Tuning a nanobody against a GNAT acetyltransferase

The target, a GNAT family acetyltransferase from Bacteroidota, has this sequence: MKIDICNKEDIKAIVDGLNAYNLEKVSALSSIWTPLEFNIKNNNDVVVGGVLAGINYWNGLEIKILWVEENYRQQGFGSALLSHLEHEAKI

The starting nanobody, numbered sequentially along its chain, reads: EVQLVESGGGLVQPGGSLRLSCAASGSLSGFFYMAWYRQAPGKGRELVAGIYRDGRTEYADSVKGRFTISRDNAKNTLYLQMNSLRPEDTAVYYCAFLKDPPGTRTIELYWGQGTLVTVSS

The predicted pose of the binder on its target:
């Protein structure tokens, strides 16, 4: 599992992925990959983060991209998201 | 939509104590993370303390041993007990809640409007 620090291109990829990627494409490509894909919206319905992850063949949680908007970084939101994902994946 | 209202801020001398409250307009069920942040003038917002749905807590190093986060699910309220306050604790304090609504791919982040804490002699 690899967690990368986001840049501007990663931010666009997550936003575009939440709008352009759909669960059907990911699900259709792999019967051994269960997507866990979320965006994060604030009170004003603005996307401020997201995660592209899934459960792989051996029932492991694999994080492809974890992104938090620059003004929210280093404030524990990434860790909170990871903890929540692990809970939802029962790992 | 959930609304968060902070209260309990004010002016206090160094070494004093304050208790902040963050009242939610609805049930705390569904929130997996609830936290206090603060922002001093000219600085970025920083995490002060957080509490997870399962009760685990975390604290910024600068407040460990002085501040305690807690919640009361019956009152839909998050608390921050601040003891041994220092001038550098002066900031606007915000509560922030993360909710994962069932059946969606959207995690909702709610912020309160803030409550000012001033620590000055």
């Amino acid at each position: 599992m690899k967690i990368d620090i986001c840049n501007k291109e990663d931010i666009k990829a997550i936003v575009d992925g939440l709008n352009a990627y759909n669960l059907e494409k990911v699900s259709a490509l792999s019967s051994i990959w269960t997507p866990l894909e979320f965006n994060i919206k604030n009170n004003n319905d603005v996307v401020v983060g997201g995660v592209l992850a899934g459960i792989n063949y051996w029932n492991g949680l694999e994080i492809k991209i974890l992104w938090v908007e620059e003004n929210y970084r280093q404030q524990g939101f990434g860790s909170a998201l990871l903890s929540h994902l692990e809970h939802e994946a029962k790992i | 939509e959930v609304q968060l209202v902070e209260s309990g801020g004010g002016l206090v001398q160094p070494g004093g104590s304050l208790r902040l409250s963050c009242a939610a307009s609805g049930s705390l069920s569904g929130f997996f993370y609830m936290a206090w942040y603060r922002q001093a003038p000219g600085k970025g917002r920083e995490l002060v303390a957080g509490i997870y749905r399962d009760g685990r807590t975390e604290y910024a190093d600068s407040v460990k041993g002085r501040f305690t986060i807690s919640r009361d699910n019956a009152k839909n309220t998050l608390y921050l007990q601040m003891n041994s306050l220092r001038p550098e604790d002066t900031a606007v304090y915000y509560c922030a809640f993360l909710k994962d609504p069932p059946g969606t791919r959207t995690i909702e982040l709610y912020w309160g409007q803030g409550t000012l804490v001033t620590v000055s002699s």

The site joins a target strand, Glu37 to Asn42, with a helix running from Phe77 to Glu88 and the nearby Tyr72 and Gln75. The nanobody's CDR3 pairs with the strand backbone to backbone, while CDR1 and CDR2 face the helix. All structures and outcomes here are computed, and none has been confirmed by experiment. Each mutant carries one nanobody swap and is compared with the parent sequence, the best design up to that point.

The first mutant changes arginine 53 to lysine in CDR2, where the arginine has no lasting contact with the target. It is predicted to bind about as strongly as the parent sequence. Lysine finds no steady partner either, and the positive charge is preserved.

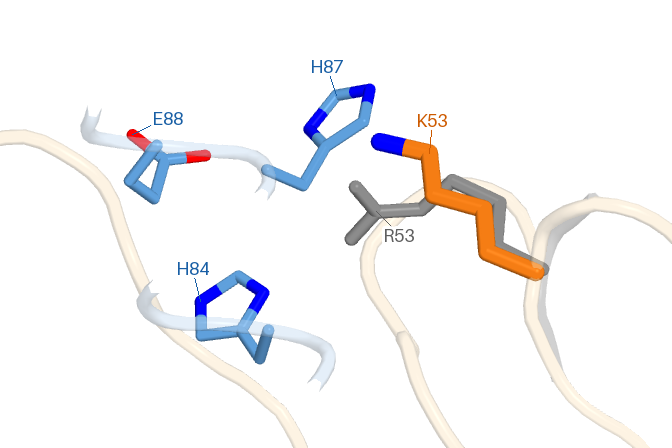
Arginine 53 to lysine near target His84, His87 and Glu88, with the old side chain gray, the new one orange and target residues blue. The close-ups each come from a single predicted structure, whose polar contacts are dashed; a bond that most other predictions lack is treated as absent in the text.

Arginine 56 to lysine alters a CDR2 residue that hydrogen bonds to target Ser83. The predicted result is a tie. Lysine gives up that bond, which suggests it contributes little. Arginine stays at both positions.

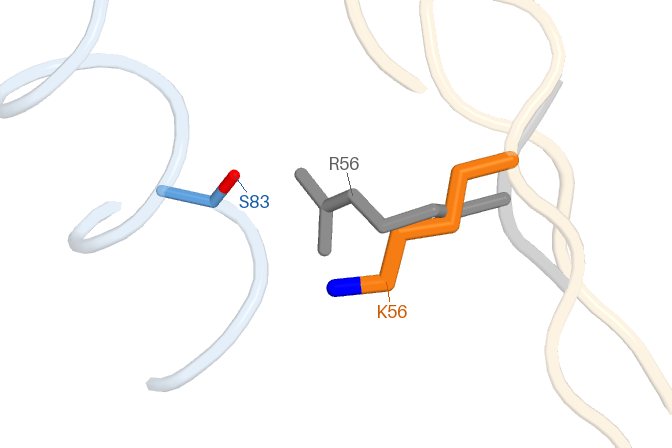
Arginine 56 to lysine, with target Ser83.

Leucine 98 to glutamine changes a CDR3 side chain resting against target Phe77. The prediction is reduced binding. The mutant has no reliable placement on the target, but a polar amide is plausibly a poor partner for this greasy ring.

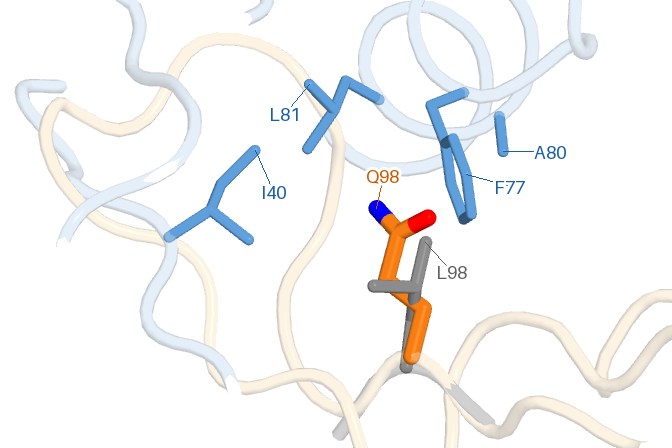
Leucine 98 to glutamine, overlaid on the parent's pose, with target Ile40, Phe77, Ala80 and Leu81.

Phenylalanine 32 to histidine replaces a CDR1 ring that leans on target His84. The complex is likely looser than the parent's. Its geometry is uncertain, though the more polar ring may be unwelcome beside the helix's Ala80 and Leu81.

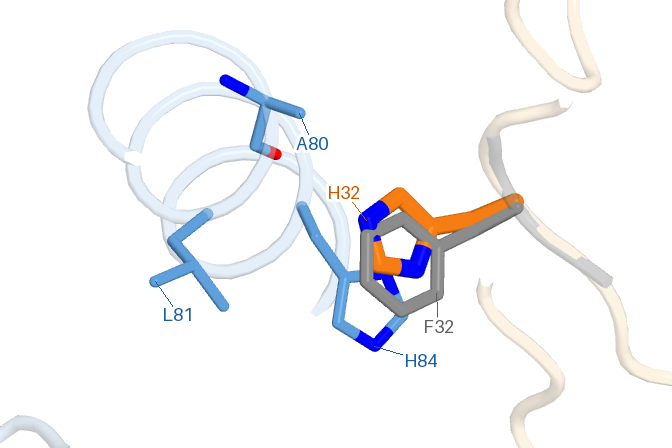
Phenylalanine 32 to histidine, overlaid on the parent's pose, with target Ala80, Leu81 and His84.

Tyrosine 52 to glycine removes a CDR2 side chain touching target Ala80 and Ser83. This leaves predicted binding about as it is. Glycine makes no steady contact and Arg56 loses its bond to Ser83, but the nanobody's Phe32 reaches Ala80 and Leu81, and its Arg53 hydrogen bonds to His84. Those gains may offset the losses. The parent is unchanged.

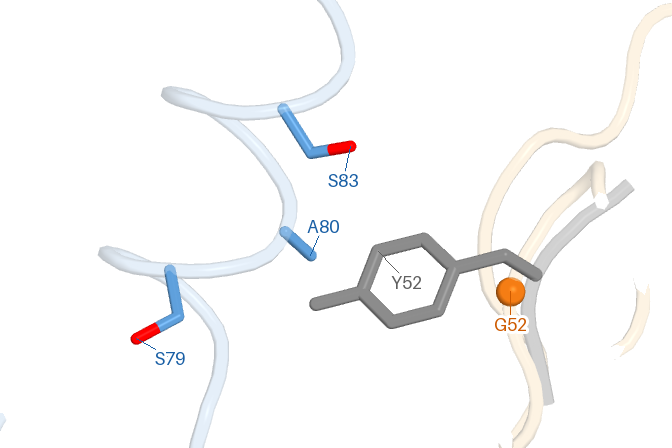
Tyrosine 52 to glycine, with target Ser79, Ala80 and Ser83.

With phenylalanine 32 to arginine, again replacing the ring against target His84, binding is expected to weaken. No trustworthy arrangement emerges. As with histidine, the likely problem is polarity next to a hydrophobic patch.

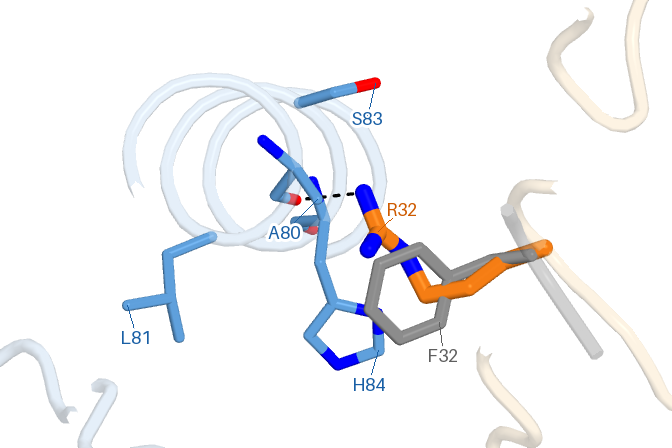
Phenylalanine 32 to arginine, with target Ala80, Leu81, Ser83 and His84.

Tyrosine 52 to histidine puts a smaller ring where tyrosine meets target Ala80 and Ser83. This mutant is predicted to bind more strongly and becomes the parent sequence. Histidine keeps the Ala80 contact, and the nanobody's Phe32 gains Leu81. Perhaps shrinking residue 52 lets its neighbor settle against the helix, while histidine retains a contact that glycine cannot.

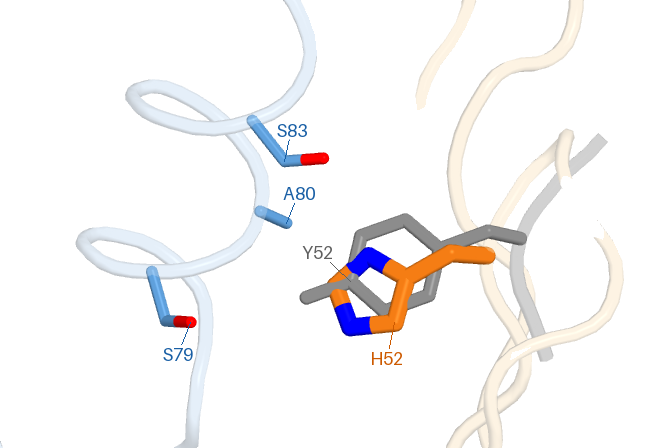
Tyrosine 52 to histidine, with target Ser79, Ala80 and Ser83.

Aspartate 100 to phenylalanine changes a CDR3 residue that touches and hydrogen bonds to target His84, close to the like-charged Glu88. The parent has a large predicted advantage. The mutant cannot be placed with confidence. Phenylalanine removes the charge, but it cannot make that hydrogen bond and may be too bulky.

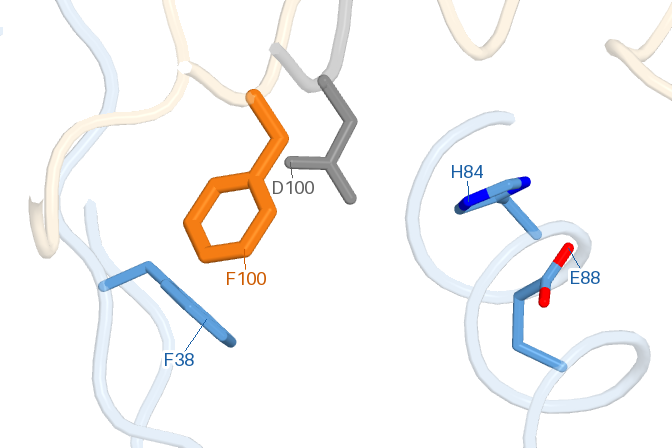
Aspartate 100 to phenylalanine, with target Phe38, His84 and Glu88.

Isoleucine 107 to methionine alters a CDR3 residue nestled against target Phe38, Ile40 and Leu81, its backbone bonded to Asn39 and Lys41. Predicted binding falls sharply, with no dependable structure. Both residues are hydrophobic, so shape probably matters: isoleucine's branched side chain favors a strand, while methionine is longer and more flexible.

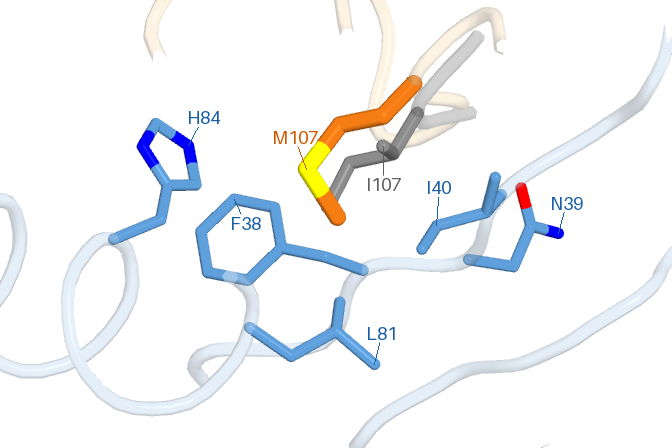
Isoleucine 107 to methionine, with target Phe38, Asn39, Ile40, Leu81 and His84.

Glutamate 108 to tyrosine changes a CDR3 residue that only grazes target Lys41. The complex is likely tighter, and the swap is carried forward. Tyrosine lies against Lys41, and the nanobody's Arg105 regains a salt bridge to Glu37 seen in the starting design. A ring along lysine's hydrocarbon stem may offer more than a loosely placed opposite charge.

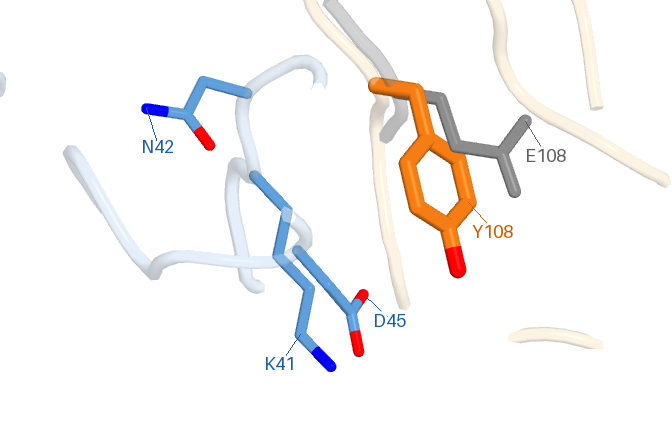
Glutamate 108 to tyrosine, with target Lys41, Asn42 and Asp45.

Aspartate 100 to phenylalanine returns in this new parent, where the aspartate touches target Phe38 as well as bonding to His84. The swap greatly weakens predicted binding. Again there is no credible pose, so the penalty holds in both backgrounds.

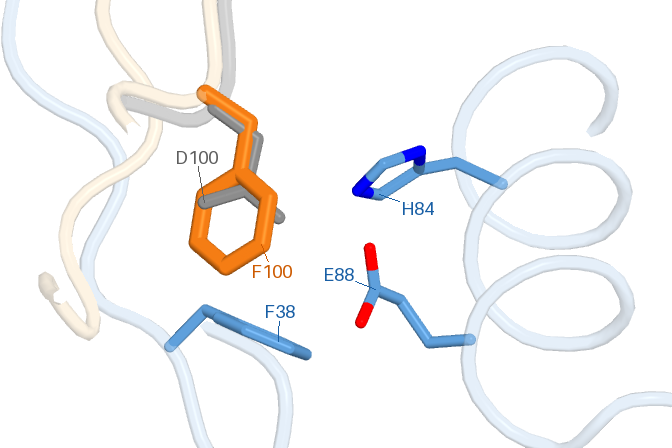
Aspartate 100 to phenylalanine in the Tyr108 parent, with target Phe38, His84 and Glu88.

With leucine 98 to phenylalanine, which enlarges the side chain against target Phe77, binding is expected to drop steeply. The mutant's position is unresolved. Taken with glutamine, this suggests the spot needs both hydrophobic character and roughly leucine's size.

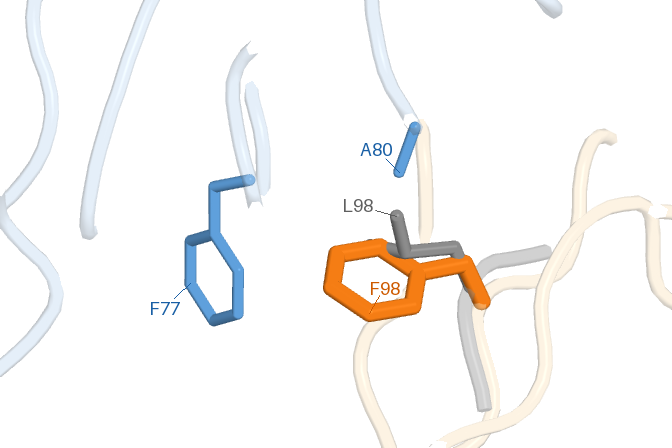
Leucine 98 to phenylalanine, with target Phe77 and Ala80.

Leucine 109 to tyrosine changes a CDR3 residue that touches target Tyr72 and Phe77 and makes backbone bonds to Lys41 and Asn43. This mutant is predicted to bind more weakly. Tyrosine keeps all those contacts, but the nanobody's Trp111 loses Phe77, possibly crowded out by the larger ring.

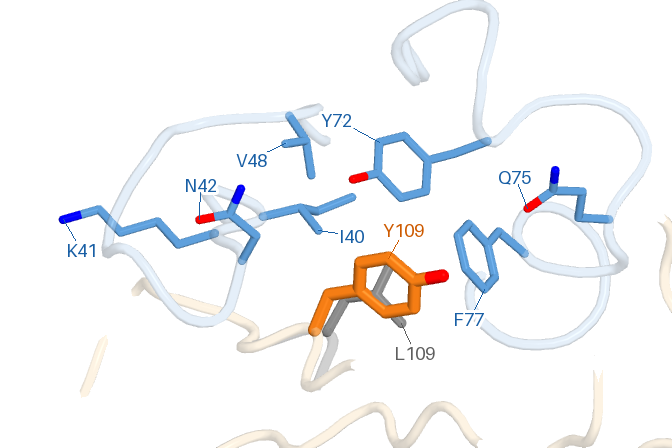
Leucine 109 to tyrosine, with target Ile40, Lys41, Asn42, Val48, Tyr72, Gln75 and Phe77.

Phenylalanine 32 to isoleucine replaces a ring that now touches target Leu81 and His84. The prediction is a draw, and the parent stands. Isoleucine keeps only His84. The nanobody gains contacts with Gly76, Gln75 and Ser79, but loses its backbone bonds to Asn43 and Ile107's contact with Leu81. An aromatic ring seems dispensable here.

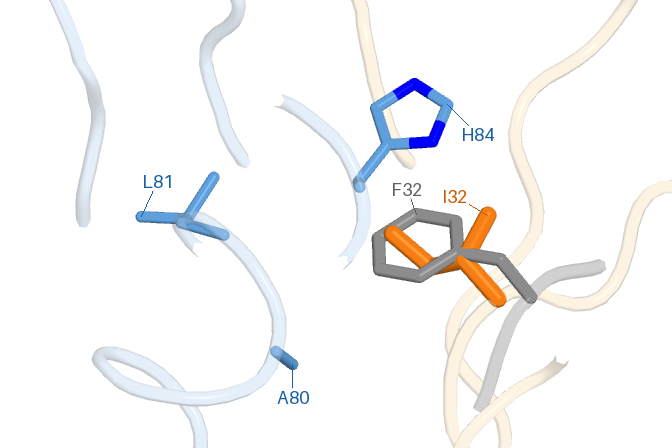
Phenylalanine 32 to isoleucine, with target Ala80, Leu81 and His84.

Aspartate 100 to asparagine neutralizes the residue that touches target Phe38, bonds to His84 and sits near Glu88. The predicted call is enhanced binding, making this the parent sequence. Asparagine keeps the Phe38 and His84 contacts, hydrogen bond included, and the nanobody's Phe32 gains Ala80. It probably relieves repulsion from Glu88 while preserving the size and polarity that phenylalanine sacrifices.

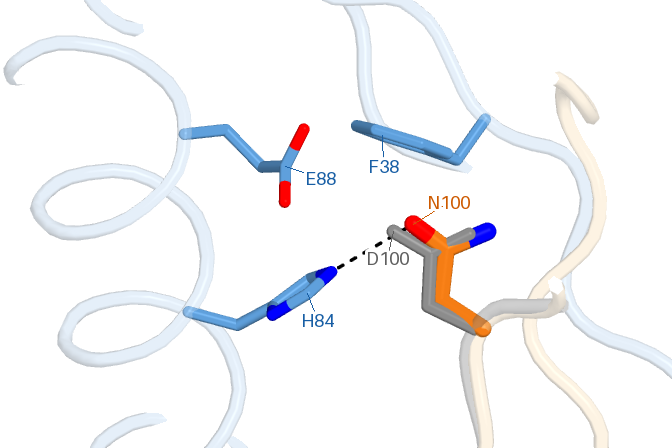
Aspartate 100 to asparagine, with target Phe38, His84 and Glu88.

Isoleucine 107 to proline alters the residue that contacts target Phe38, Ile40 and Leu81 and pairs with Asn39 and Lys41. The complex is likely far looser, and no convincing pose appears. Proline lacks a backbone NH and restricts the chain, so it probably disrupts strand pairing as well as the side chain fit.

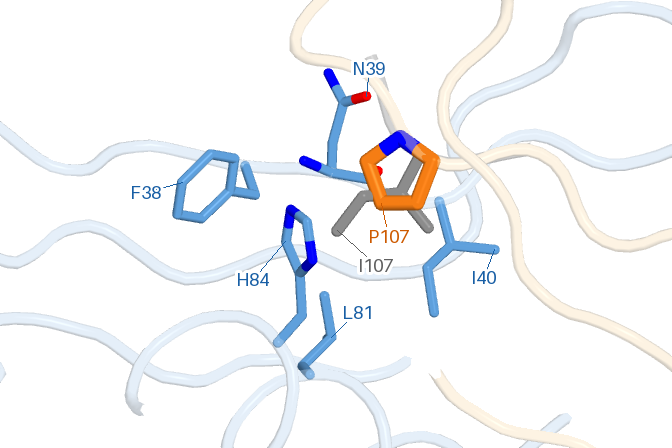
Isoleucine 107 to proline, with target Phe38, Asn39, Ile40, Leu81 and His84.

Phenylalanine 32 to valine shrinks a side chain now touching target Ala80, Leu81 and His84. The swap strengthens predicted binding and is kept. Valine holds Ala80 and His84. The nanobody's Tyr33 gains Gly76, Leu47 gains Gln75, and His52 trades Ala80 for Ser79, while Arg53 loses its bond to His84 and Ile107 loses Leu81. A compact hydrophobic residue may seat the nanobody better, though these contacts don't clearly explain why valine helps when isoleucine, in an earlier parent, only ties.

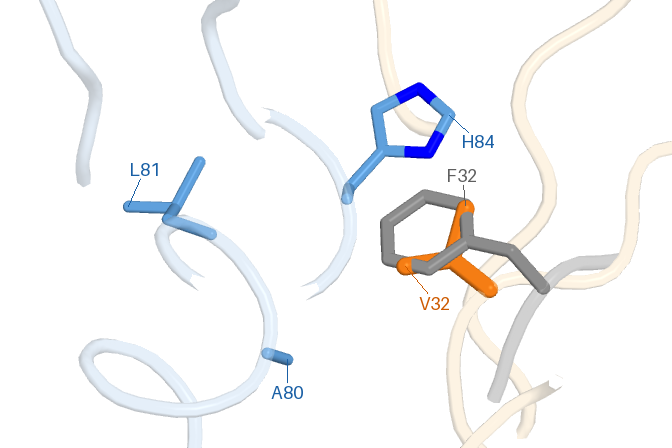
Phenylalanine 32 to valine, with target Ala80, Leu81 and His84.

The best design combines His52, Tyr108, Asn100 and Val32. It has a confidently modelled interface and is predicted to bind far better than the starting nanobody.

Its sequence is: EVQLVESGGGLVQPGGSLRLSCAASGSLSGFVYMAWYRQAPGKGRELVAGIHRDGRTEYADSVKGRFTISRDNAKNTLYLQMNSLRPEDTAVYYCAFLKNPPGTRTIYLYWGQGTLVTVSS

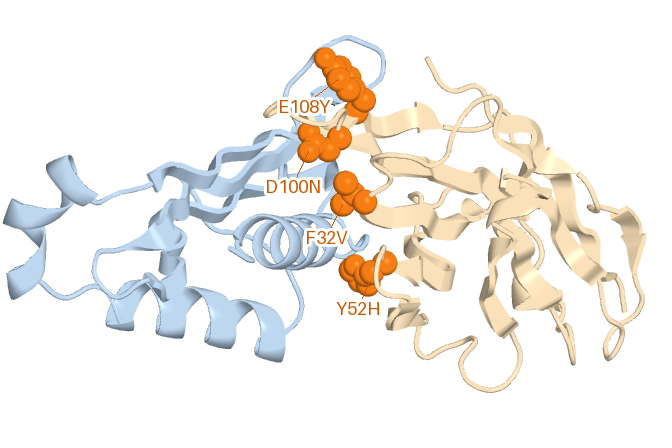
The final complex, with the target pale blue, the nanobody pale orange and the changed side chains as orange spheres.

Along the target's strand, the predictions favor a CDR3 that keeps its backbone pairing with Asn39 and Lys41, with isoleucine at 107 against Phe38 and Ile40 and Arg105 bridging to Glu37. Tyrosine is preferred to glutamate at 108, although its Lys41 contact is not evident in the final model. Around target Phe77, they favor leucines at 98 and 109, with room for Trp111.

Along the helix, they favor modest side chains: hydrophobic valine at 32 against Ala80 and His84, histidine at 52 beside Ser79 and Ser83, and neutral asparagine at 100 to bond with His84 without repelling Glu88. They argue against polar residues at 32 or 98, large rings at 98, 100 or 109, and methionine or proline at 107.